A surface that mixes charged side chains with exposed backbone and small nonpolar patches poses an awkward problem: a binder must cover the greasy parts while repaying polar groups for the water they lose. The largely β-stranded site studied here, on a DUF35 domain-containing protein from Candidatus Thorarchaeota, was such a surface. The binder was an antibody Fv, numbered sequentially along each chain.

Target sequence: MPGQTITSSKCNRCKRVIVPPRETCPYCGKSAGLMETLELPPRGVIQSHTTLRMPPEGFKAPLSMALVELEQGALILCLGSEQSSLPINIGDTVDIELDSQERFCFRVVS

Starting design: VH: QVQLVESGGGLVKPGGSLRLSCAASGFPFDIFAMTWIRQAPGQGLEWVSYINLDGSAAYYADSVKGRFTISRDNAKNSLFLQMNSLRVEDTAVYYCARLGFFGDKAVWGQGTTVTVSS VL: DIQMTQSPSSLSASVGDRVTITCRASQSISDYLNWYQQKPGKAPKLLIYAASSLQSGVPSRFSGSGSGTDFTLTISSLQPEDFATYYCQQDLGRYLYTFGQGTRLEIK

Structure prediction before any mutation:
């Protein structure tokens, strides 16, 4: 695997893992105590997906998007890679990369 | 403490039905996909079913398709397996599992025993 | 579907021995391979994930290697508590989950 990782925070109270990293748990607030920094592998499993047929300016239609579960239950929203021709299904394993604008993109593992 | 506890196993005749339950605690259940894994006496582990975090997608092993239904109730931190048209070969210990995706995410219950016999 | 084949099916060894168990996938699964240990009457316990990463709390005498189709679990110096059945398992999502048939490790 490449050495690229995704930096996250884990709440010591609720055990949720948050991307991007945060100083305060968005679920527990300041009562949570400390947030532990974790580096997660750039891989995940598609938990839901949708296709935007009229995406925002700067994107070609159609735009695929997916909610991807990373290691330890972290969830991120990723853009579909336009270079992938594979169907997108819930439960698919994906690799995560950054595009030229530093946005998370997924590609289904063949 | 992260924990999964199965219940609902028992003795049932072929053609009968049984509903297994799995109670989850100690982790945010609603953000994890869940699975059922079974093990027949003296045999290896066999994946049975998968359900994604909100229950919008479910998958089954070929041996159980059309007979078993996985479901979840995230408000109650519960996973279920409805087993219909049971066969002798369904006899196994059934494990509720959060296999997750890589790493220290694998959590298994203790198992519940299903015996299908005349 | 992806079939996982373990070798050997059973193995006798002595405390202190170096033990190697292999697993072969019917097609490439990259490093989406886990190793489990199971003792009688108990649920499986994860040892190795992502082919070579050691699970927290697992002794360092356990190690995993391989990528693609051929994978190895090694126990560098066998201890009495290591006598168990070992399973490999692929978790490449679109192929869901497949376990190897198991390798039973017995005391000689």
């Amino acid at each position: 695997m490449p050495g690229q990782t995704i930096t996250s925070s884990k709440c010591n109270r609720c055990k949720r893992v948050i991307v991007p990293p945060r100083e305060t748990c968005p679920y527990c607030g300041k009562s949570a105590g400390l947030m532990e920094t974790l580096e997660l592998p750039p891989r995940g499993v598609i938990q839901s997906h949708t296709t935007l047929r009229m995406p925002p300016e700067g994107f070609k239609a159609p735009l695929s998007m997916a909610l991807v579960e990373l290691e330890q239950g972290a969830l991120i929203l990723c853009l579909g890679s336009e270079q992938s021709s594979l169907p997108i299904n819930i439960g698919d394993t994906v690799d995560i990369e950054l595009d030229s604008q530093e946005r998370f993109c997924f590609r289904v593992v063949s | 403490q992260v924990q999964l506890v199965e219940s609902g196993g028992g003795l049932v005749k072929p053609g009968g039905s049984l509903r297994l339950s799995c109670a989850a605690s100690g982790f945010p259940f609603d953000i994890f996909a869940m699975t059922w894994i079974r093990q027949a006496p003296g045999q290896g582990l066999e994946w049975v079913s998968y359900i994604n975090l909100d229950g919008s997608a479910a998958y089954y092993a070929d041996s159980v398709k059309g007979r078993f239904t996985i479901s979840r109730d995230n408000a109650k931190n519960s996973l279920f397996l409805q087993m219909n048209s049971l066969r002798v070969e369904d006899t196994a210990v059934y494990y509720c599992a959060r296999l997750g995706f890589f790493g220290d995410k694998a959590v298994w219950g203790q198992g519940t025993t299903v015996t299908v016999s005349s | 579907d992806i079939q996982m084949t373990q070798s050997p099916s059973s193995l006798s060894a002595s405390v202190g021995d170096r033990v190697t168990i292999t697993c072969r996938a019917s097609q490439s699964i990259s490093d989406y391979l886990n190793w489990y240990q199971q003792k009688p009457g108990k649920a499986p316990k994860l040892l190795i994930y992502a082919a070579s990463s050691l699970q927290s709390g697992v002794p360092s005498r356990f190690s995993g290697s391989g990528s693609g189709t051929d994978f190895t679990l090694t126990i560098s110096s066998l201890q009495p508590e290591d006598f168990a059945t070992y399973y490999c398992q692929q978790d490449l999502g679109r192929y869901l989950y497949t376990f190897g048939q198991g390798t039973r490790l017995e005391i000689k």

All structures and binding effects were computed rather than measured, and may be mistaken. Each round started from the best design so far, and substitutions were carried forward only when they improved on it.

## Round 1: CDR-H3 and CDR-L3

The heavy-chain K105→F + light-chain L92→F variant was predicted to lose much of its affinity. K105 had formed a salt bridge with target E71, while L92 lay against target T93 and V109. The variant could not be placed reliably, but phenylalanine cannot replace a positive charge and may have crowded the leucine's space.

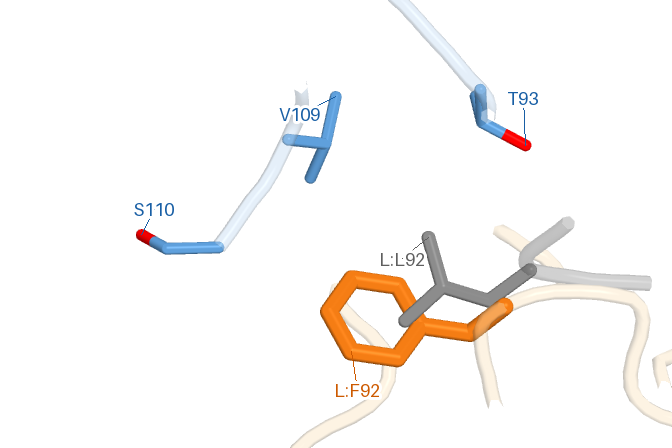
Light-chain L92→F, overlaid on the earlier pose near target T93, V109 and S110, with the old side chain gray, the new one orange and target residues blue. These views use one predicted model apiece and draw its polar contacts as dashes; only those that persist from model to model count as bonds in the text.

## Round 2: CDR-H1 and CDR-H2

With heavy-chain P28→S + L53→S, predicted binding weakened sharply. P28 had rested on target R16, and L53 on target Q47 and L75, its backbone hydrogen-bonding to Q47. No dependable pose emerged. Serine could still offer that backbone bond, so lost nonpolar surface or a looser loop seemed likelier causes.

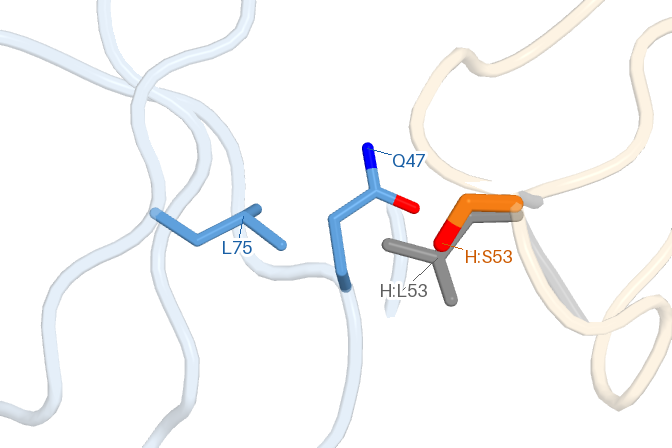
Heavy-chain L53→S, overlaid on the earlier pose beside target Q47 and L75.

## Round 3: CDR-H3

Taken as a pair, heavy-chain F102→P + K105→E appeared to disfavor binding strongly in the model. F102 had touched target R43 and E71, and K105 had paired with E71. The new arrangement was unresolved, though glutamate would put like charges together and proline might distort the loop.

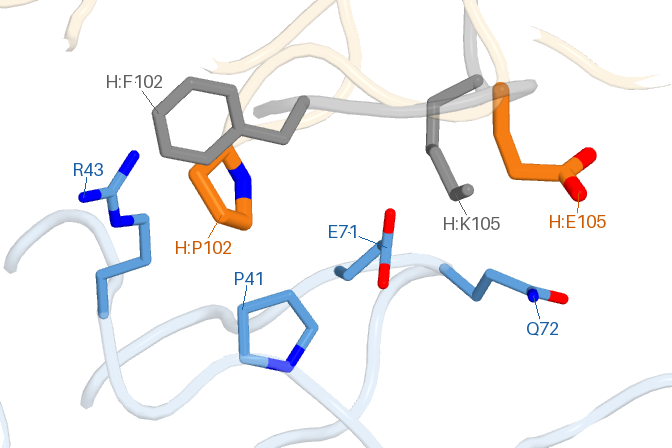
Heavy-chain F102→P + K105→E with target P41, R43, E71 and Q72.

## Round 4: CDR-H2

The hydroxyl-removing substitutions heavy-chain Y50→F + Y59→L greatly weakened predicted binding. Y50 had only grazed target V45, Q47 and G91, whereas Y59 both covered target I90 and hydrogen-bonded to its backbone. Leucine has no side-chain donor, a plausible liability, although the complex was too uncertain to confirm it.

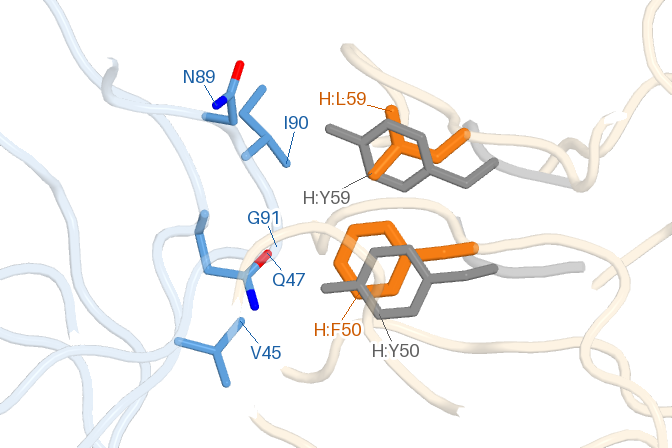
Heavy-chain Y50→F + Y59→L with target V45, Q47, N89, I90 and G91.

## Round 5: CDR-H2 and the light-chain framework

The heavy-chain N52→M + light-chain Y49→W variant suffered a large loss of computed affinity. N52 had hydrogen-bonded to the backbone of target Q47 and touched I90, while Y49 merely brushed target E71. No trustworthy structure resulted, but methionine could have left that backbone without a polar partner.

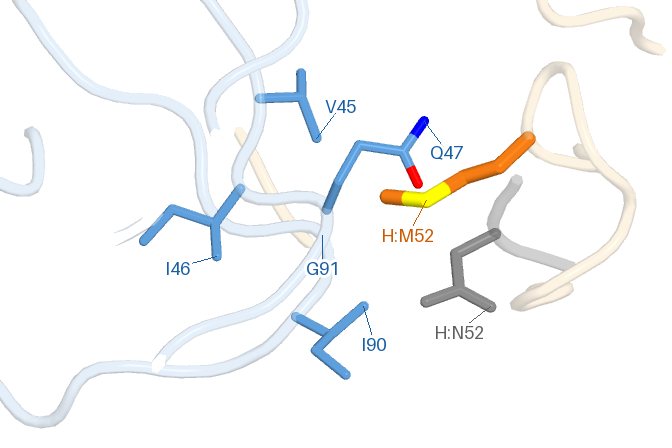
Heavy-chain N52→M with target V45, I46, Q47, I90 and G91.

## Round 6: CDR-H1 and CDR-H3

With heavy-chain I31→V + F102→A, predicted binding improved greatly. Valine kept the isoleucine's contacts with target G73 and L75, while alanine gave up the ring's contacts with target R43 and E71. The contacts alone did not explain the gain, though smaller side chains may have let the loops settle better. Both substitutions entered the best design so far.

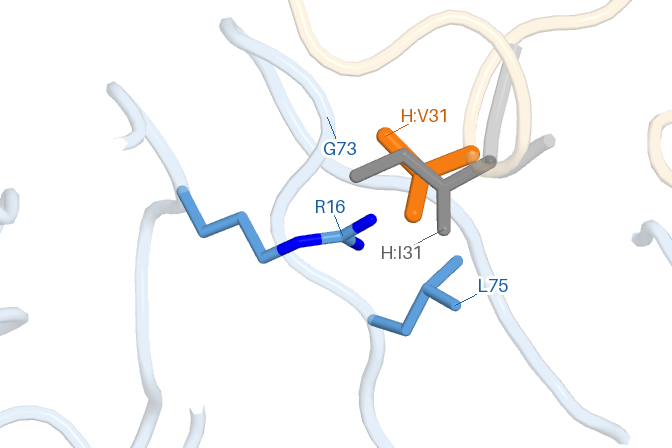
Heavy-chain I31→V with target R16, G73 and L75.

## Round 7: CDR-H1 and CDR-L1

Together, heavy-chain F32→V + light-chain Y32→E appeared highly unfavorable to modelled binding. The phenylalanine had covered target Q72 and G73, and the tyrosine target R43 and T93. Glutamate might have paired with R43, yet no credible pose was found. Removing both broad rings probably cost too much packing.

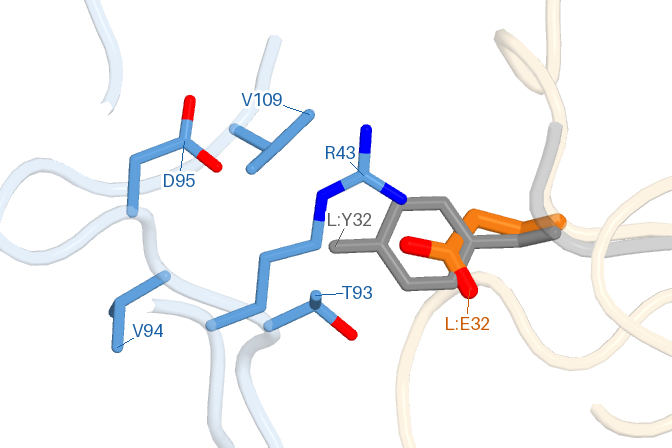
Light-chain Y32→E, overlaid on the earlier pose near target R43, T93, D95 and V109.

## Round 8: CDR-H2 and CDR-L3

The loop substitutions heavy-chain L53→M + light-chain R94→Y markedly weakened computed binding. L53 had nestled against target Q47 and L75, and R94 had reached target S110. The variant's position remained uncertain. Methionine kept the nonpolar character but lost the branching, and tyrosine removed a charge, so either could have mattered.

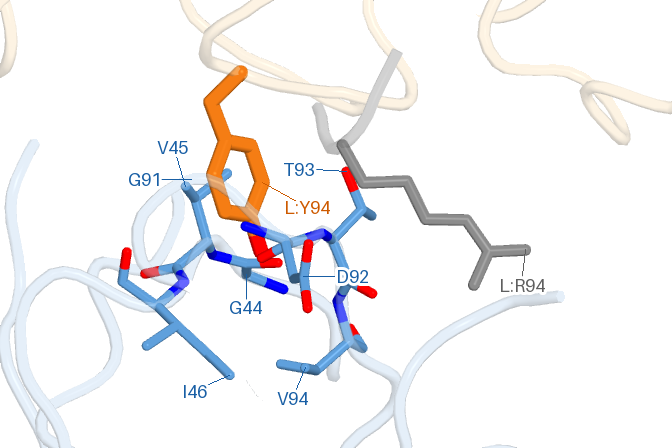
Light-chain R94→Y, overlaid on the earlier pose near target V45, G91, D92 and T93.

## Round 9: CDR-L1

The light-chain D31→W + Y32→Q variant was expected to have far lower affinity. Tryptophan lay against target R43 where aspartate had made a salt bridge. Glutamine hydrogen-bonded to target T93 but lost the tyrosine's packing on R43 and T93. Light-chain G93 also lost its backbone bond to T93, while light-chain R94 picked up target N89 and G91. The new contacts apparently did not repay the losses.

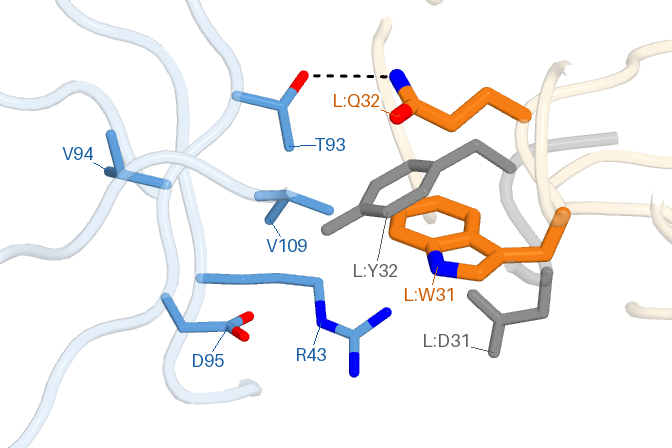
Light-chain D31→W + Y32→Q with target R43, T93, D95 and V109.

## Round 10: CDR-H1 and CDR-L3

With heavy-chain F32→H + light-chain G93→D, predicted binding weakened. Histidine stayed on target Q72 and gained a hydrogen bond to E69, but no longer covered G73. Aspartate lost the glycine's backbone bond to target T93 and found no lasting partner. Glycine may have allowed a backbone shape that other residues adopt less easily.

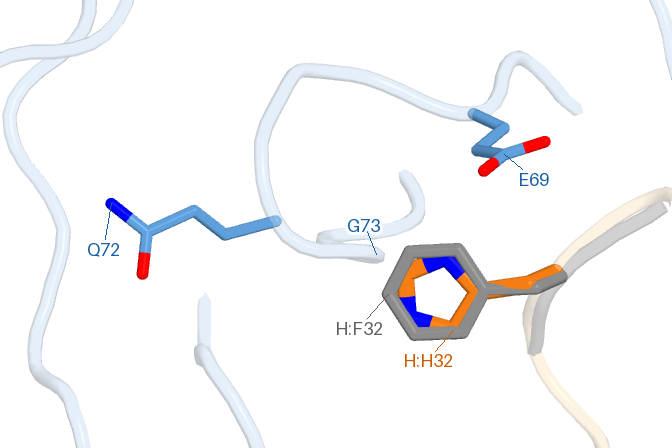
Heavy-chain F32→H with target E69, Q72 and G73.

## Round 11: CDR-H1 and CDR-L3

In combination, heavy-chain D30→A + light-chain G93→F appeared to disfavor binding heavily in the prediction. Alanine could not keep the salt bridge from D30 to target R16, and phenylalanine added bulk where the G93 backbone had bonded to target T93. Without a reliable pose, these remained suspected causes.

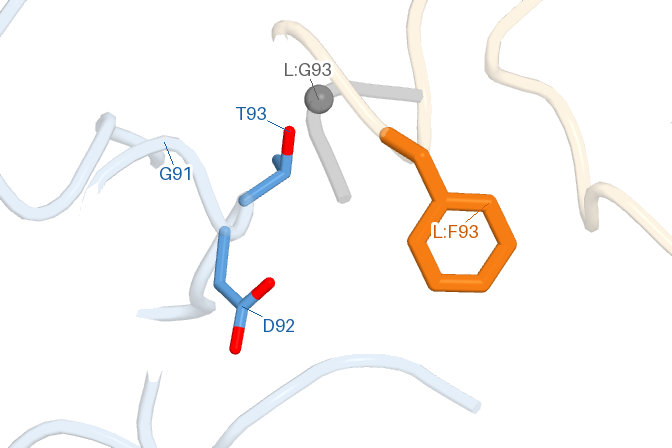
Light-chain G93→F with target G91, D92 and T93.

## Round 12: CDR-H3 and CDR-L3

The charge-removing substitutions heavy-chain D104→G + light-chain R94→I severely weakened predicted binding. D104 had touched target E71 despite their like charges, and glycine lost that contact. Isoleucine left target S110 and only skimmed G91, while light-chain Y32 gained a hydrogen bond to target D95. Any relief from repulsion was seemingly outweighed by lost packing or a more flexible loop.

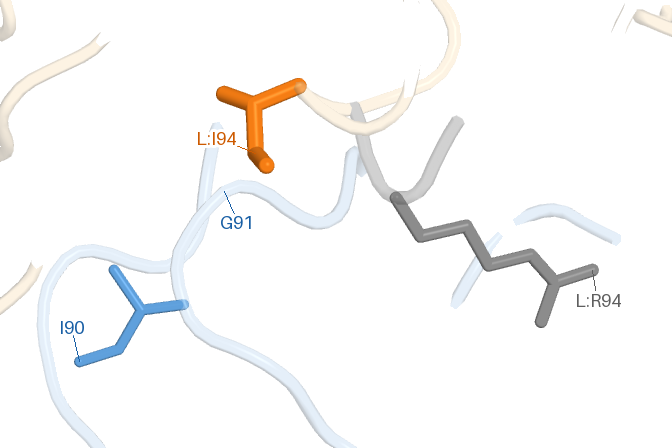
Light-chain R94→I near target I90 and G91, with the old binder overlaid on the new pose.

## Round 13: CDR-H1 and CDR-H2

The heavy-chain A33→S + L53→I variant gained predicted affinity. Alanine had scarcely reached target Q47 and E69, whereas serine hydrogen-bonded to E69. Isoleucine preserved the backbone bond to Q47 and the packing on target Q47 and L75. Heavy-chain D104 now lay near the like-charged E69, a possible cost. The added hydroxyl offered a plausible explanation for the gain, but was never tested alone. Both substitutions joined the best design so far.

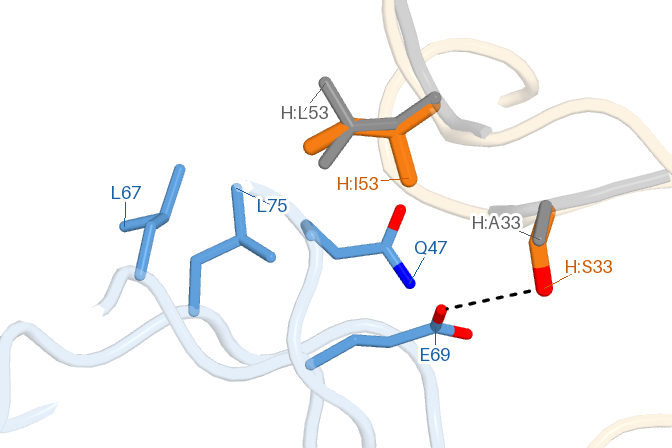
Heavy-chain A33→S + L53→I with target Q47, L67, E69 and L75.

## Round 14: CDR-H2 and CDR-L1

With heavy-chain A57→E + light-chain D31→L, computed binding fell steeply. A57 had touched target I90, and D31 had paired with target R43. The pair put a charge beside a nonpolar residue and a nonpolar residue beside a charge. That double mismatch may explain why no convincing complex emerged.

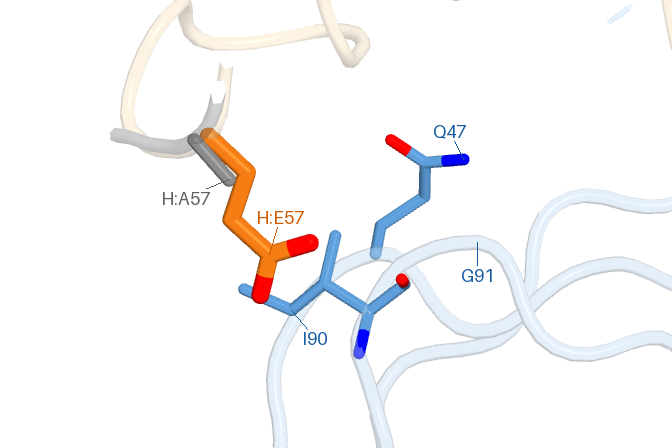
Heavy-chain A57→E, overlaid on the earlier pose near target Q47, I90 and G91.

## Round 15: CDR-H2 and CDR-L3

Taken together, heavy-chain N52→H + light-chain L92→T appeared very unfavorable to predicted binding. N52 had bonded to the backbone of target Q47, and L92 had leaned on target V109. The pose was indeterminate. Histidine can form hydrogen bonds but may have lacked the amide's fit, and threonine offered less nonpolar reach.

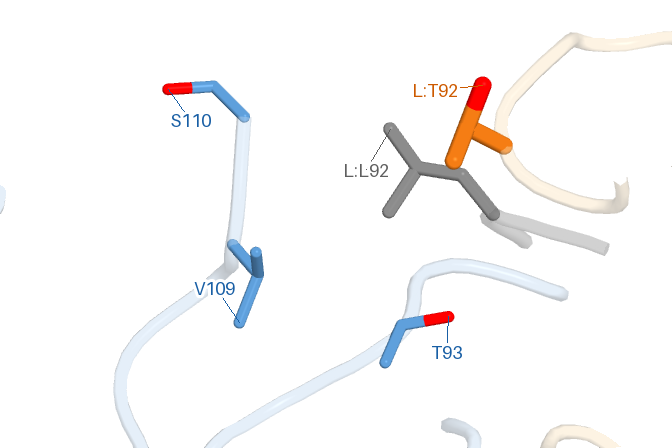
Light-chain L92→T, overlaid on the earlier pose near target T93, V109 and S110.

## Round 16: CDR-H3 and CDR-L1

The loop substitutions heavy-chain G103→R + light-chain Y32→Q weakened modelled binding. Where glycine had hardly met target E71, arginine packed against it and made both a salt bridge and a backbone hydrogen bond. Glutamine, however, lost target T93 and only brushed R43. Losing the ring, or the glycine's flexibility, may have outweighed the new ion pair.

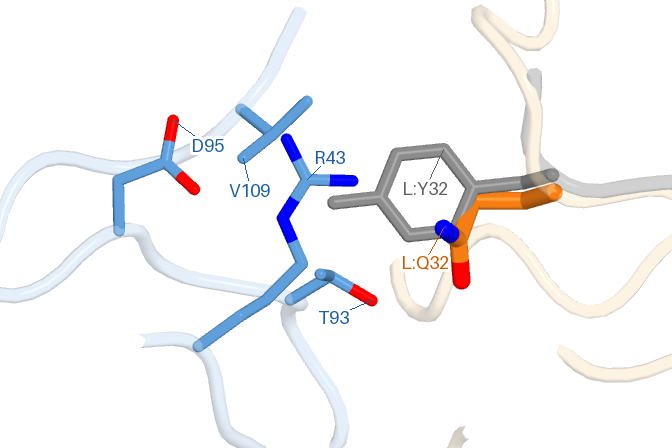
Light-chain Y32→Q with target R43, T93, D95 and V109.

## Round 17: CDR-H1 and CDR-H2

The heavy-chain P28→A + N52→D variant was predicted to lose affinity by a wide margin. P28 had rested on target K15 and R16, and N52 had bonded to the backbone of target Q47. No secure pose was obtained. Aspartate resembles asparagine in shape but lacks its donor group, and alanine may have loosened the proline's loop.

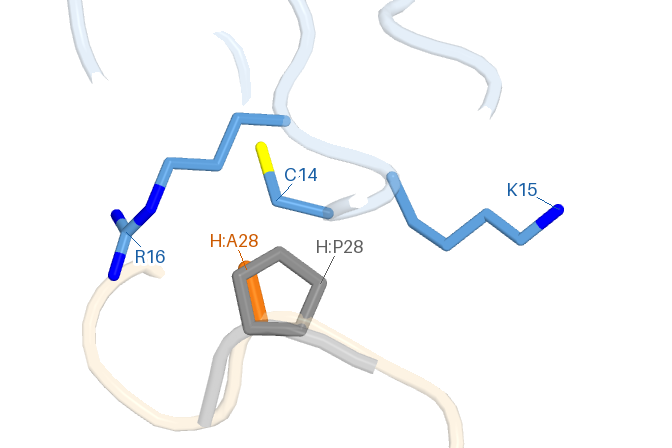
Heavy-chain P28→A, overlaid on the earlier pose near target C14, K15 and R16.

## Round 18: CDR-H1 and CDR-L1

With heavy-chain D30→G + light-chain Y32→I, predicted binding weakened greatly. Glycine abandoned the salt bridge to target R16, and isoleucine kept target R43 but lost T93. Light-chain R94 also lost a salt bridge to target D92. These losses presumably outweighed the easing of repulsion between heavy-chain D104 and target E69.

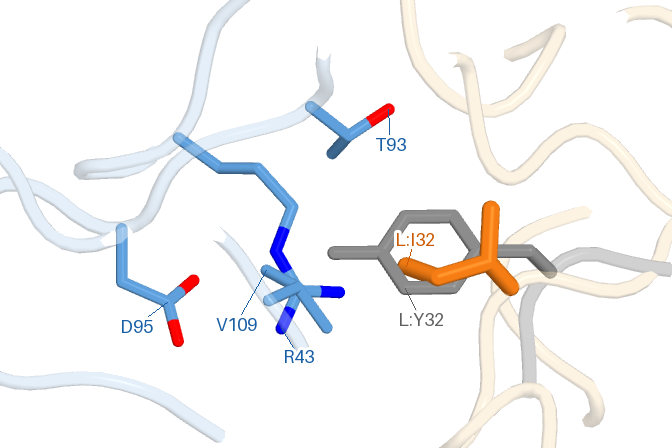
Light-chain Y32→I with target R43, T93, D95 and V109.

## What the predictions favored

The best design overall came from round 13 and carried heavy-chain I31→V + A33→S + L53→I + F102→A. Its modelled interface was confident, and it was predicted to bind far better than the starting design.

Final design: VH: QVQLVESGGGLVKPGGSLRLSCAASGFPFDVFSMTWIRQAPGQGLEWVSYINIDGSAAYYADSVKGRFTISRDNAKNSLFLQMNSLRVEDTAVYYCARLGFAGDKAVWGQGTTVTVSS VL: DIQMTQSPSSLSASVGDRVTITCRASQSISDYLNWYQQKPGKAPKLLIYAASSLQSGVPSRFSGSGSGTDFTLTISSLQPEDFATYYCQQDLGRYLYTFGQGTRLEIK

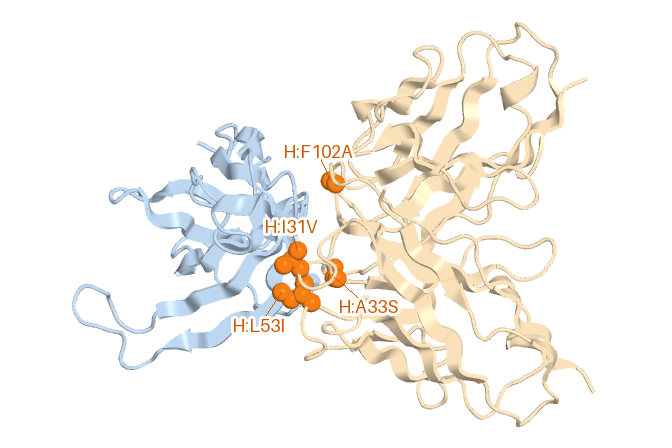
The final complex, with the target pale blue, the binder pale orange and side chains that differ from the start as orange spheres.

Because substitutions came in pairs, the preferences of single positions remained inferences. The predictions favored complementary charges: heavy-chain D30 against target R16, light-chain D31 against target R43, and light-chain R94 against target D92. They also favored precise polar partners, with heavy-chain N52 and Y59 meeting the backbone of target Q47 and I90, heavy-chain S33 meeting target E69, and the backbone of light-chain G93 meeting target T93.

Compact nonpolar residues suited the greasy patches: heavy-chain V31 and I53 at target L75, heavy-chain A57 at target I90, light-chain L92 at target V109, and heavy-chain P28 along target K15 and R16. Aromatic rings covered target Q72 and G73 (heavy-chain F32), R43 and T93 (light-chain Y32), and R43 through V45 (heavy-chain F101, never varied). Heavy-chain position 102 needed no ring.

The changes to avoid, by these predictions, were removing the acids facing the target's arginines, replacing heavy-chain N52 or light-chain G93, and giving up the ring at position 32 of either chain, even in exchange for a new polar contact.